Designing a nanobody against a YwbE family protein

The target is a small YwbE family protein from Fluviicola, and the sequence shown may be one domain of it. The site considered here spans several strands and their neighboring loops, with a mix of hydrophobic, polar and charged side chains.

Target sequence: MKPERKDIKPGMIVLFIQKKHQSSGELTEGIVKSLLTSAPSHPHGIKIMTVDKLVGRVVEIVDSEVD

Starting nanobody sequence: QVQLVESGGGLVQPGGSLRLSCAASGSIFRSSSMGWYRQAPGKQRELVAHIFSKTVAIYADSVKGRFTISRDNAKNTVYLQMNSLKPEDTAVYYCNERPRDGSSTIGPTDLGYGSWGQGTQVTVSS

Predicted starting complex, target first:
């Protein structure tokens, strides 16, 4: 089950799929800046923008043992 | 800087198994995204497996179903379990560490960047 909107906060590190990567199997990791959709869940994941302006749908929240 | 030390390579017969280890030391292992790459003589380095989290990893098509990447954060160690080894798996295997300080895309054609270990030789031969 993909992360729901309530579980995603700005500043978290997430794995997401950009539109251009949907058929290739490529994954991107990045830091959430904002959530771009209001629905509480989506079969393909919640849409987010990263701090460096990439856009995609979240497939996983990375463990926050960063520091 | 992160320091990476690979071990567990060796000579093995086709169909055999090996487990590679990559011990990491330095300031930011937990904030790092880790992977294994390999390079055979005269060939370009290629992604073998990359682990993003306890539950998310990607694999090269040539190793899917045979190799498993895992990590043990308590030991600062990443593993590659290699089963059903074939002669074409013969290569130097490198551990790779990437800091999580920006966006990074990882896919089957990735050449890797960041910190690298010295490599460990795996030879599959009868």
């Amino acid at each position: 089950m993909k992360p729901e909107r309530k579980d995603i906060k700005p500043g978290m590190i997430v794995l997401f799929i950009q539109k251009k990567h949907q058929s290739s199997g490529e994954l991107t990791e990045g830091i959430v800046k904002s959530l771009l959709t209001s629905a509480p869940s989506h079969p393909h994941g919640i849409k987010i923008m990263t701090v460096d302006k990439l856009v995609g749908r979240v497939v996983e929240i990375v463990d926050s043992e960063v520091d | 800087q992160v320091q990476l030390v690979e071990s567990g390579g060796g000579l093995v017969q086709p169909g055999g198994s090996l487990r590679l280890s990559c011990a990491a030391s330095g300031s930011i292992f937990r904030s790092s995204s880790m992977g294994w790459y390999r390079q055979a003589p005269g060939k370009q380095r290629e992604l073998v497996a990359h682990i993003f989290s306890k539950t998310v990893a990607i694999y090269a098509d040539s190793v899917k179903g045979r190799f498993t990447i895992s990590r043990d954060n308590a030991k600062n160690t990443v593993y590659l379990q290699m089963n059903s080894l074939k002669p074409e798996d013969t290569a130097v295997y490198y551990c790779n560490e990437r800091p999580r300080d920006g966006s990074s895309t990882i896919g089957p054609t990735d050449l890797g960047y960041g910190s690298w270990g010295q490599g460990t030789q795996v030879t599959v031969s009868s």

Every structure and outcome below comes from computation, and none has been measured. The binder is a 126-residue nanobody, numbered sequentially along its chain rather than by an antibody scheme. Each round mutates the binder and compares the result with the baseline, the best design so far. The first baseline is the starting nanobody, which cannot be placed on the target with any certainty.

1. Mutating Thr105 to Gln in CDR3 is predicted to destabilize the complex. Glutamine is also polar, but it is longer and more flexible than threonine. Neither version has a reliable position on the target, so the loss cannot be traced to a contact. Thr105 stays.

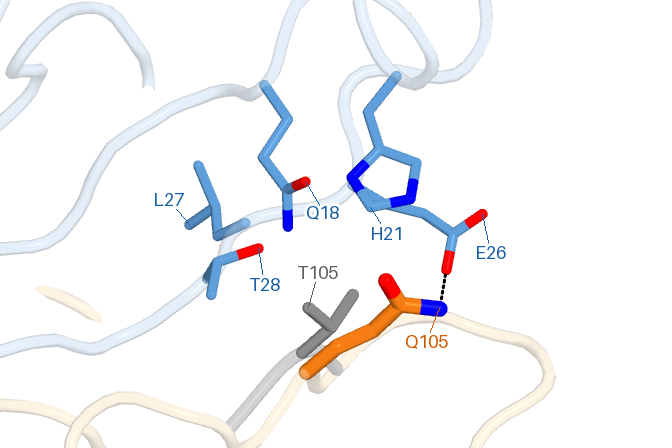
Thr105 to Gln near target His21, Glu26 and Thr28, with the old side chain in gray, the new one in orange and target residues in blue. Throughout, dashed lines are the polar contacts of just the one model drawn; the text follows the consensus of the predictions, so the two can differ.

2. Changing Ile106 to Val, also in CDR3, is computed to be about neutral. The mutation trims one carbon and keeps a branched, hydrophobic side chain. The binder's placement remains uncertain, and the baseline keeps isoleucine.

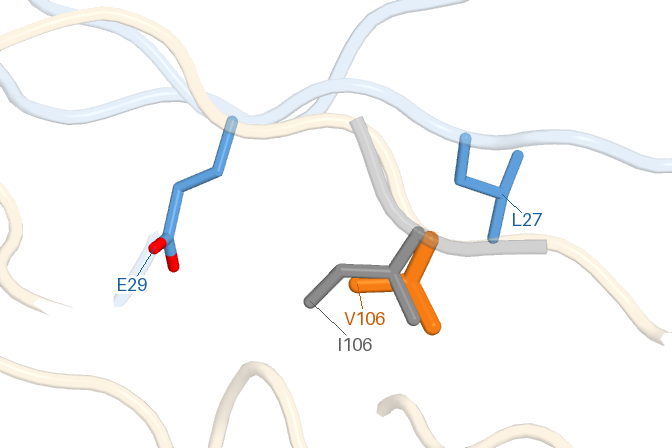
Ile106 to Val, with target Leu27 and Glu29.

3. In CDR2, Lys54 to His leaves predicted binding about where it was. A long, positive side chain gives way to a mostly neutral ring, which finds no consistent partner on the target. The mutation is not kept.

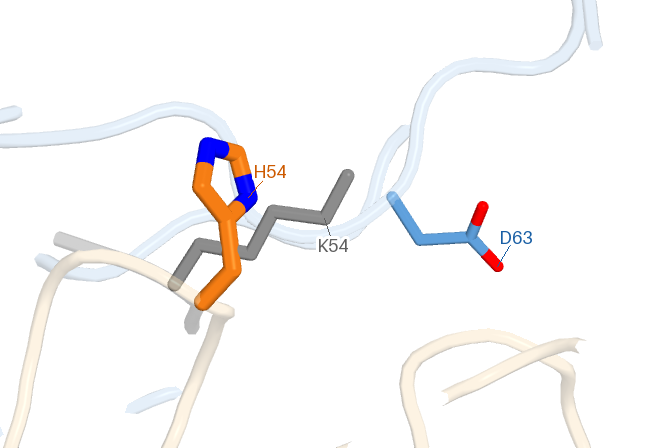
Lys54 to His, with target Asp63.

4. Gly107 to Arg in CDR3 is expected to hurt. It adds bulk and charge where there was no side chain, and it restricts the backbone. Any of these could matter, but without a trustworthy model of the complex the cause stays open. Gly107 remains.

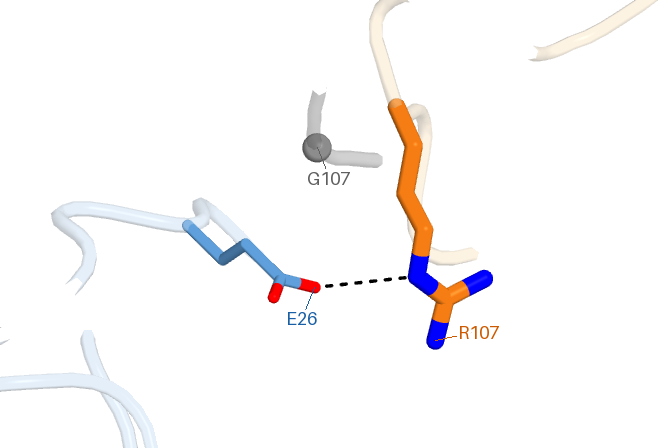
Gly107 to Arg, with target Glu26.

5. Combining Ser31 to Asp in CDR1 with Ser103 to Asp and Ile106 to Leu in CDR3 gives a design that is predicted to bind worse. No dependable contacts are available to explain it. Two added negative charges may suit a site rich in glutamate and aspartate poorly, though the mutations cannot be judged separately. All three are dropped.

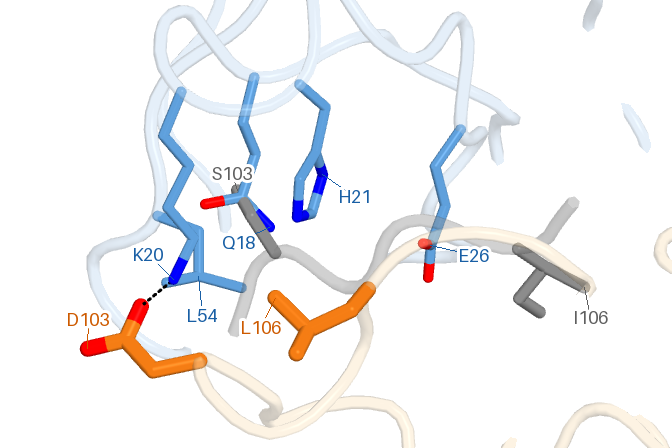
Ser103 to Asp and Ile106 to Leu, with the old binder laid onto the new model and target Gln18, Lys20, His21, Glu26 and Leu54 drawn.

6. Arg30 to Phe in CDR1, together with Arg100 to Tyr and Pro108 to Gln in CDR3, is computed to be unfavorable. The set trades two positive charges for aromatic rings and removes a proline that stiffens the loop. How the binder sits is still unresolved, so no one mutation can be blamed, and the baseline stands.

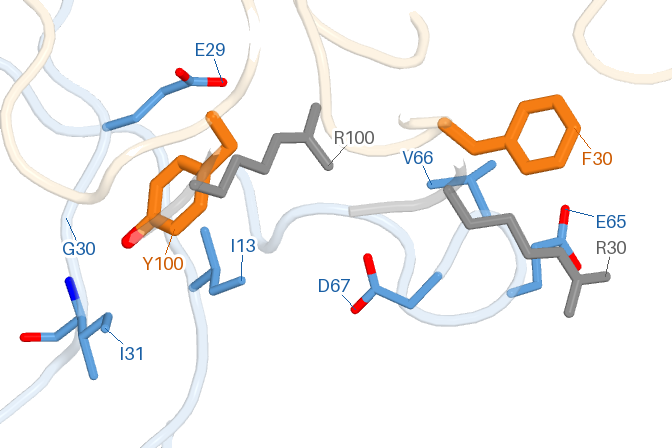
Arg100 to Tyr and Arg30 to Phe, with target residues including Ile13, Glu29, Ile31 and Glu65.

7. Lys54 to Arg in CDR2 is expected to make little difference. It keeps the positive charge and offers more hydrogen-bond donors, yet the binder still has no settled orientation. Neither histidine nor arginine improves on lysine, which stays.

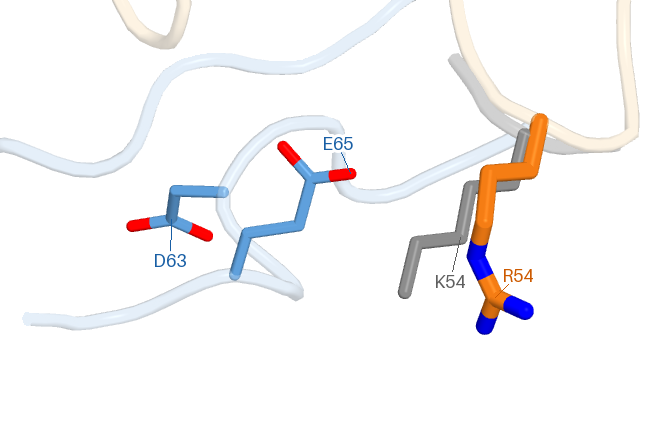
Lys54 to Arg, with target Asp63 and Glu65.

8. With Arg30 to Leu in CDR1, the design is about level with the baseline by the score, and the mutation is set aside. Swapping a charged side chain for a hydrophobic one is a substantial change, but a neutral result in so uncertain a complex says little about what the position needs.

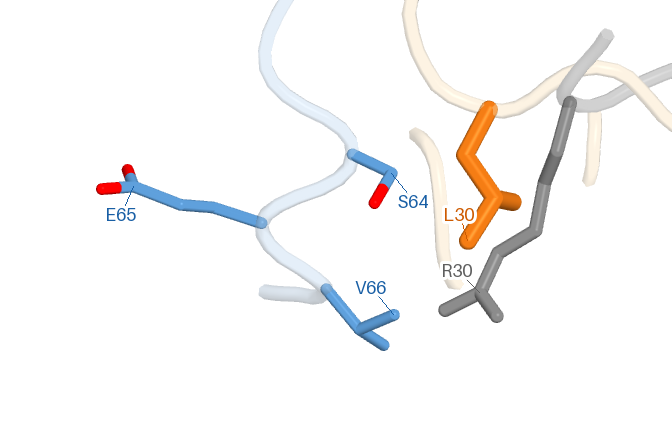
Arg30 to Leu, with target Ser64, Glu65 and Val66.

9. The CDR3 pair Ser103 to Pro and Gly107 to Ser is predicted to destabilize the complex. Proline removes both a hydroxyl and a backbone NH, while serine adds a hydroxyl further along. Both reduce the loop's freedom. The models are too uncertain to show which matters, and neither is kept.

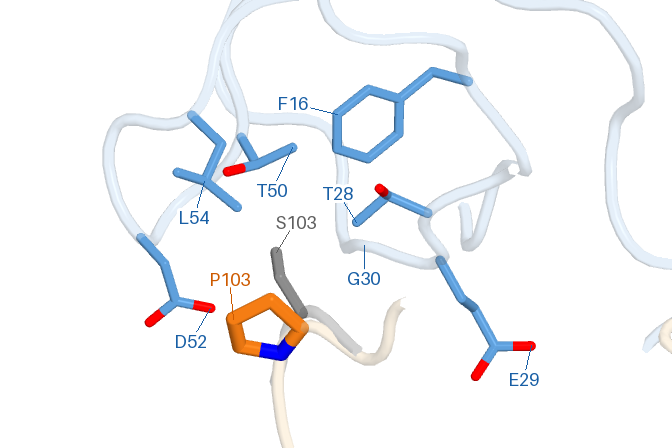
Ser103 to Pro, with target residues including Glu29, Thr50, Asp52 and Leu54.

10. Asp101 to Thr in CDR3 is predicted to bind better and becomes the new baseline. Thr101 makes no lasting contact with the target, so direct interactions do not explain the gain. Removing a negative charge may ease repulsion from the acidic site, or threonine may favor a more suitable loop shape. The new baseline is defined well enough for its contacts to be read.

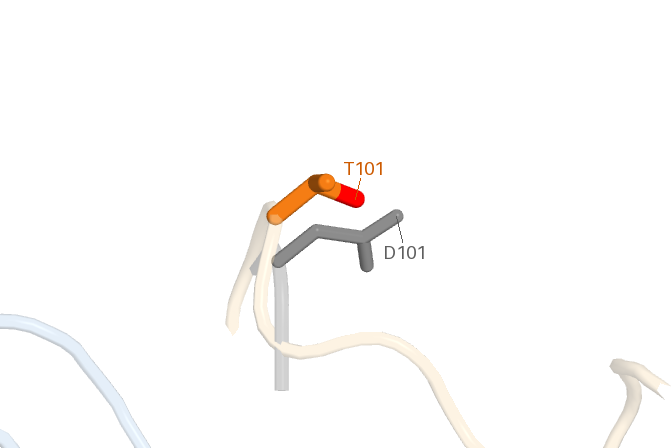
Asp101 to Thr, with no target residue close enough to be drawn.

11. Thr105 to Val and Gly107 to Ser, made together in CDR3, are expected to help. Thr105 lay against target His21 and Glu26 and hydrogen-bonded to target Thr28. Valine, similar in shape but lacking the hydroxyl, retains only the His21 contact. Meanwhile, where Gly107 just grazed target Glu26, Ser107 forms a hydrogen bond to it. That bond is a plausible source of the gain, though this round cannot separate the two mutations. Both are carried forward.

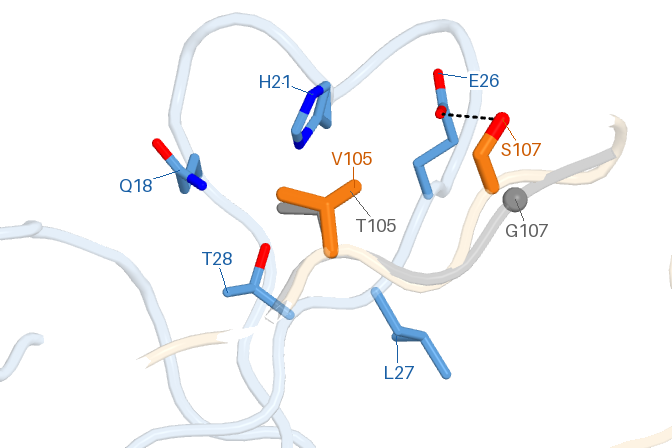
Thr105 to Val and Gly107 to Ser, with target residues including His21, Glu26 and Thr28.

12. Val56 to Leu in CDR2, with Asp110 to Gly and Leu111 to Glu in CDR3, is computed to be favorable. Val56 rested against target Glu60 alone, whereas the longer leucine also reaches the hydrophobic side chains of target Leu15 and Val62. Positions 110 and 111 have no persistent target contact before or after, and binder Ser107 loses its bond to Glu26. The wider nonpolar contact is the most visible explanation, although effects on the shape of CDR3 cannot be excluded. All three mutations enter the baseline.

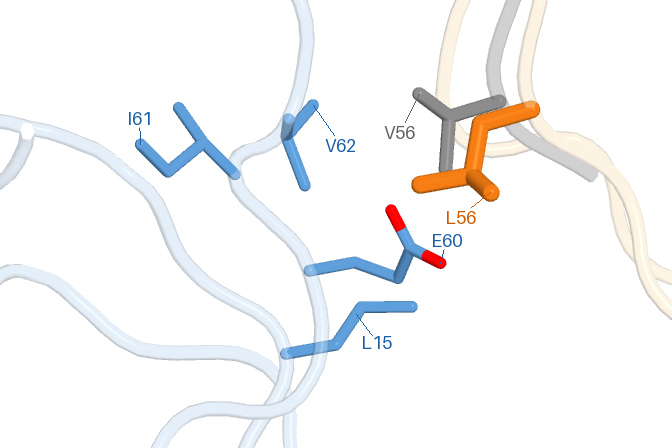
Val56 to Leu, with target Leu15, Glu60, Ile61 and Val62.

13. Val105 to Thr, which restores the original CDR3 residue, is predicted to stabilize the complex and is kept. Threonine holds on to the contact with target His21 and recovers the hydrogen bond to target Thr28. Because the two side chains are nearly the same size and nothing else is mutated, the hydroxyl is the likely cause. This also suggests that round 11 succeeded despite its valine, and shows how a useful set of mutations can hide a costly member.

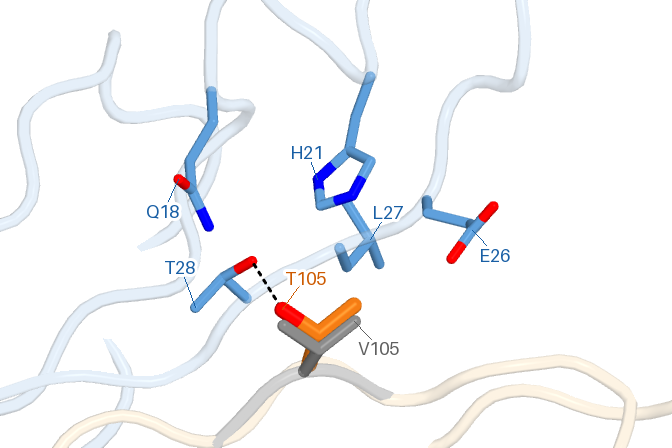
Val105 to Thr, with target residues including His21 and Thr28.

14. Ser33 to Glu in CDR1, Ser53 to Val in CDR2 and Ser103 to Leu in CDR3 together are predicted to bind far worse. In the baseline, Ser33 hydrogen-bonds to target Glu29, and Ser53 only brushes target Val62. Ser103 bonds to target Asp52 through both side chain and backbone, and nestles against target Leu54. After the mutations, the binder can no longer be placed reliably. Glu33 would probably face a like charge, and Leu103 puts bulk where a small polar group fitted. Either could disrupt the interface, and Val53 may contribute too. The three serines stay.

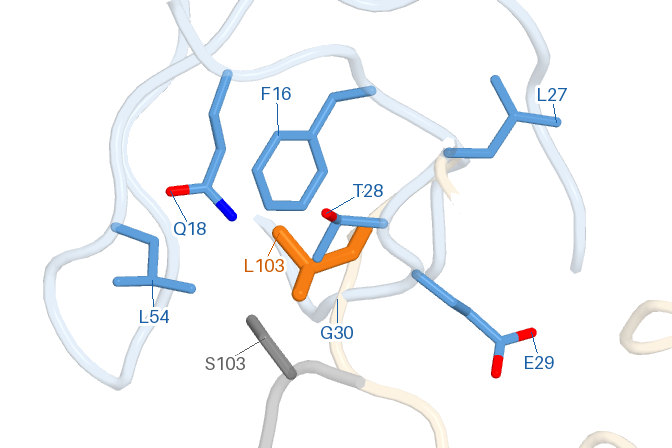
Ser103 to Leu, with the variant laid onto the earlier design's model and target residues including Thr28, Glu29 and Leu54 drawn.

15. Arg30 to Ile in CDR1 plus Thr105 to Gln in CDR3 is far inferior by the score. Arg30 donated a hydrogen bond to the backbone of target Gly11 and lay along target Ile13, and the shorter isoleucine maintains neither contact. Gln105 still touches target His21 and now packs against and bonds to target Glu26, but it gives up the bond to Thr28. Glutamine alone was also unfavorable in round 1, so it probably shares the blame. The cost of losing Arg30 is less clear, since leucine was neutral there in the starting design. Both mutations are discarded.

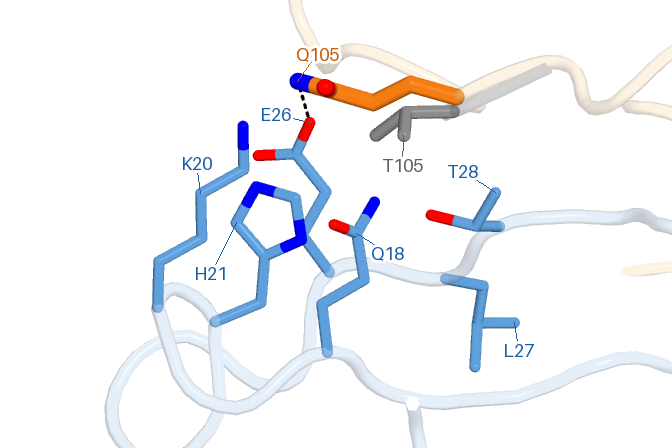
Thr105 to Gln, with target residues including His21, Glu26 and Thr28.

16. The CDR3 trio of Gly102 to Lys, Ser103 to Gly and Thr105 to Val is expected to hurt. Gly102 skirted target Glu29 and Asp52, and lysine makes only glancing contact with Asp52. Gly103 keeps the backbone bond to Asp52 but loses the side-chain bond and the contact with target Leu54. Val105 again forfeits the bond to target Thr28. Elsewhere, binder Arg71 gains a salt bridge to target Glu65, and binder Thr101 meets target Ile31. The loss of two well-placed hydroxyls appears to outweigh these gains, and the baseline is unchanged.

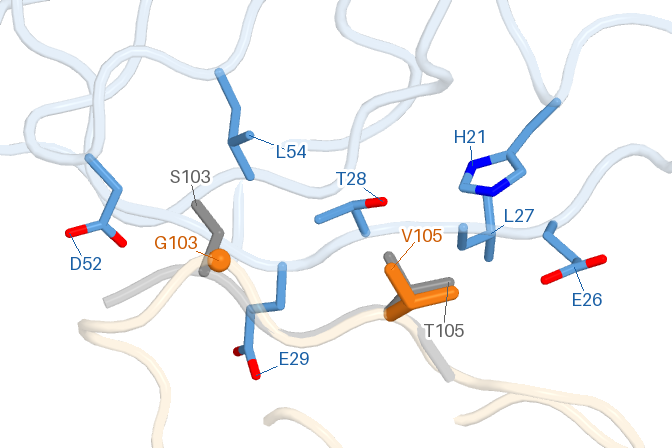
Ser103 to Gly and Thr105 to Val, with target residues including His21, Thr28, Asp52 and Leu54.

17. Arg100 to Phe, Gly102 to Lys and Thr109 to Asn, all in CDR3, are predicted to stabilize the complex. Arg100 packed against target Ile13 and Glu29 and formed a salt bridge with the latter. Phenylalanine sacrifices the bridge but still covers both residues and extends to target Ile31, so a ring may suit this partly hydrophobic patch. Lys102 again just brushes target Asp52, and position 109 has no regular contact in either form. Target Glu65 also gains packing from binder Ser53, a hydrogen bond from the backbone of binder Lys54 and a salt bridge from framework Arg71. The credit cannot be divided, and all three mutations are kept.

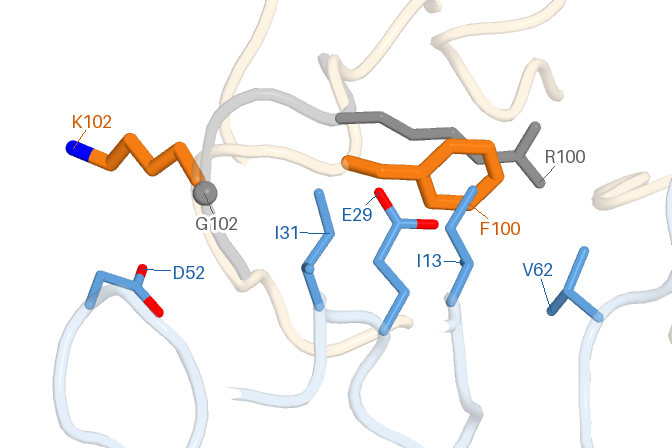
Arg100 to Phe and Gly102 to Lys, with target Ile13, Glu29, Ile31, Asp52 and Val62.

The design from round 17 is the best overall. It is predicted to bind far better than the starting nanobody, and its interface is modelled with confidence. Its new residues are Leu56, Phe100, Thr101, Lys102, Ser107, Asn109, Gly110 and Glu111.

Final nanobody sequence: QVQLVESGGGLVQPGGSLRLSCAASGSIFRSSSMGWYRQAPGKQRELVAHIFSKTLAIYADSVKGRFTISRDNAKNTVYLQMNSLKPEDTAVYYCNERPFTKSSTISPNGEGYGSWGQGTQVTVSS

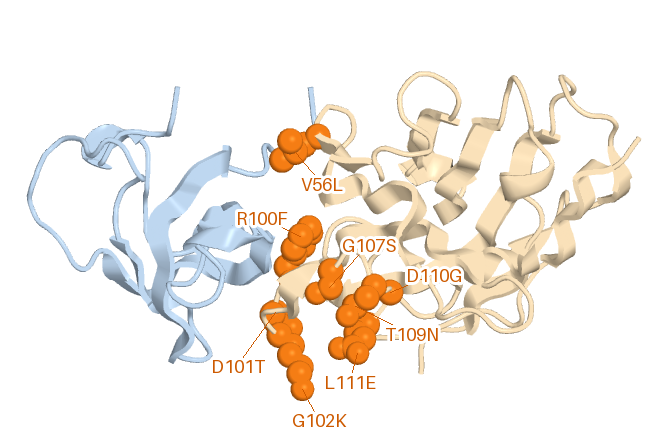
The whole final complex, with the target in pale blue, the binder in pale orange and the side chains that differ from the start as orange spheres.

Against this target, the predictions favor a CDR3 that runs along an exposed strand, with the backbones of binder Ser104 and Ile106 hydrogen-bonded to those of target Glu29 and Leu27. Small hydroxyl side chains support this pairing. Binder Ser103 bonds to target Thr50, Asp52 and the backbone of Glu29. Binder Thr105, the best-supported side-chain choice, bonds to target Thr28 while touching His21. Binder Ser107 bonds to target Glu26 again in the final model, with Pro108 resting on the same residue.

Beside this strand, the predictions favor sizeable hydrophobic side chains. Binder Phe100 covers target Ile13 and Ile31, and binder Phe52 and Leu56 cover target Leu15 and Val62. The target's acidic residues are met by hydrogen-bond donors or positive charge: binder Ser33 at Glu29, and binder Arg71, Asn73 and the Lys54 backbone at Glu65.

The predictions argue against valine or glutamine at binder position 105 and aspartate at 101. Replacing Ser103, adding acidic residues at 31 or 33, and trading Arg30 for isoleucine also look risky, though these were tried only alongside other mutations.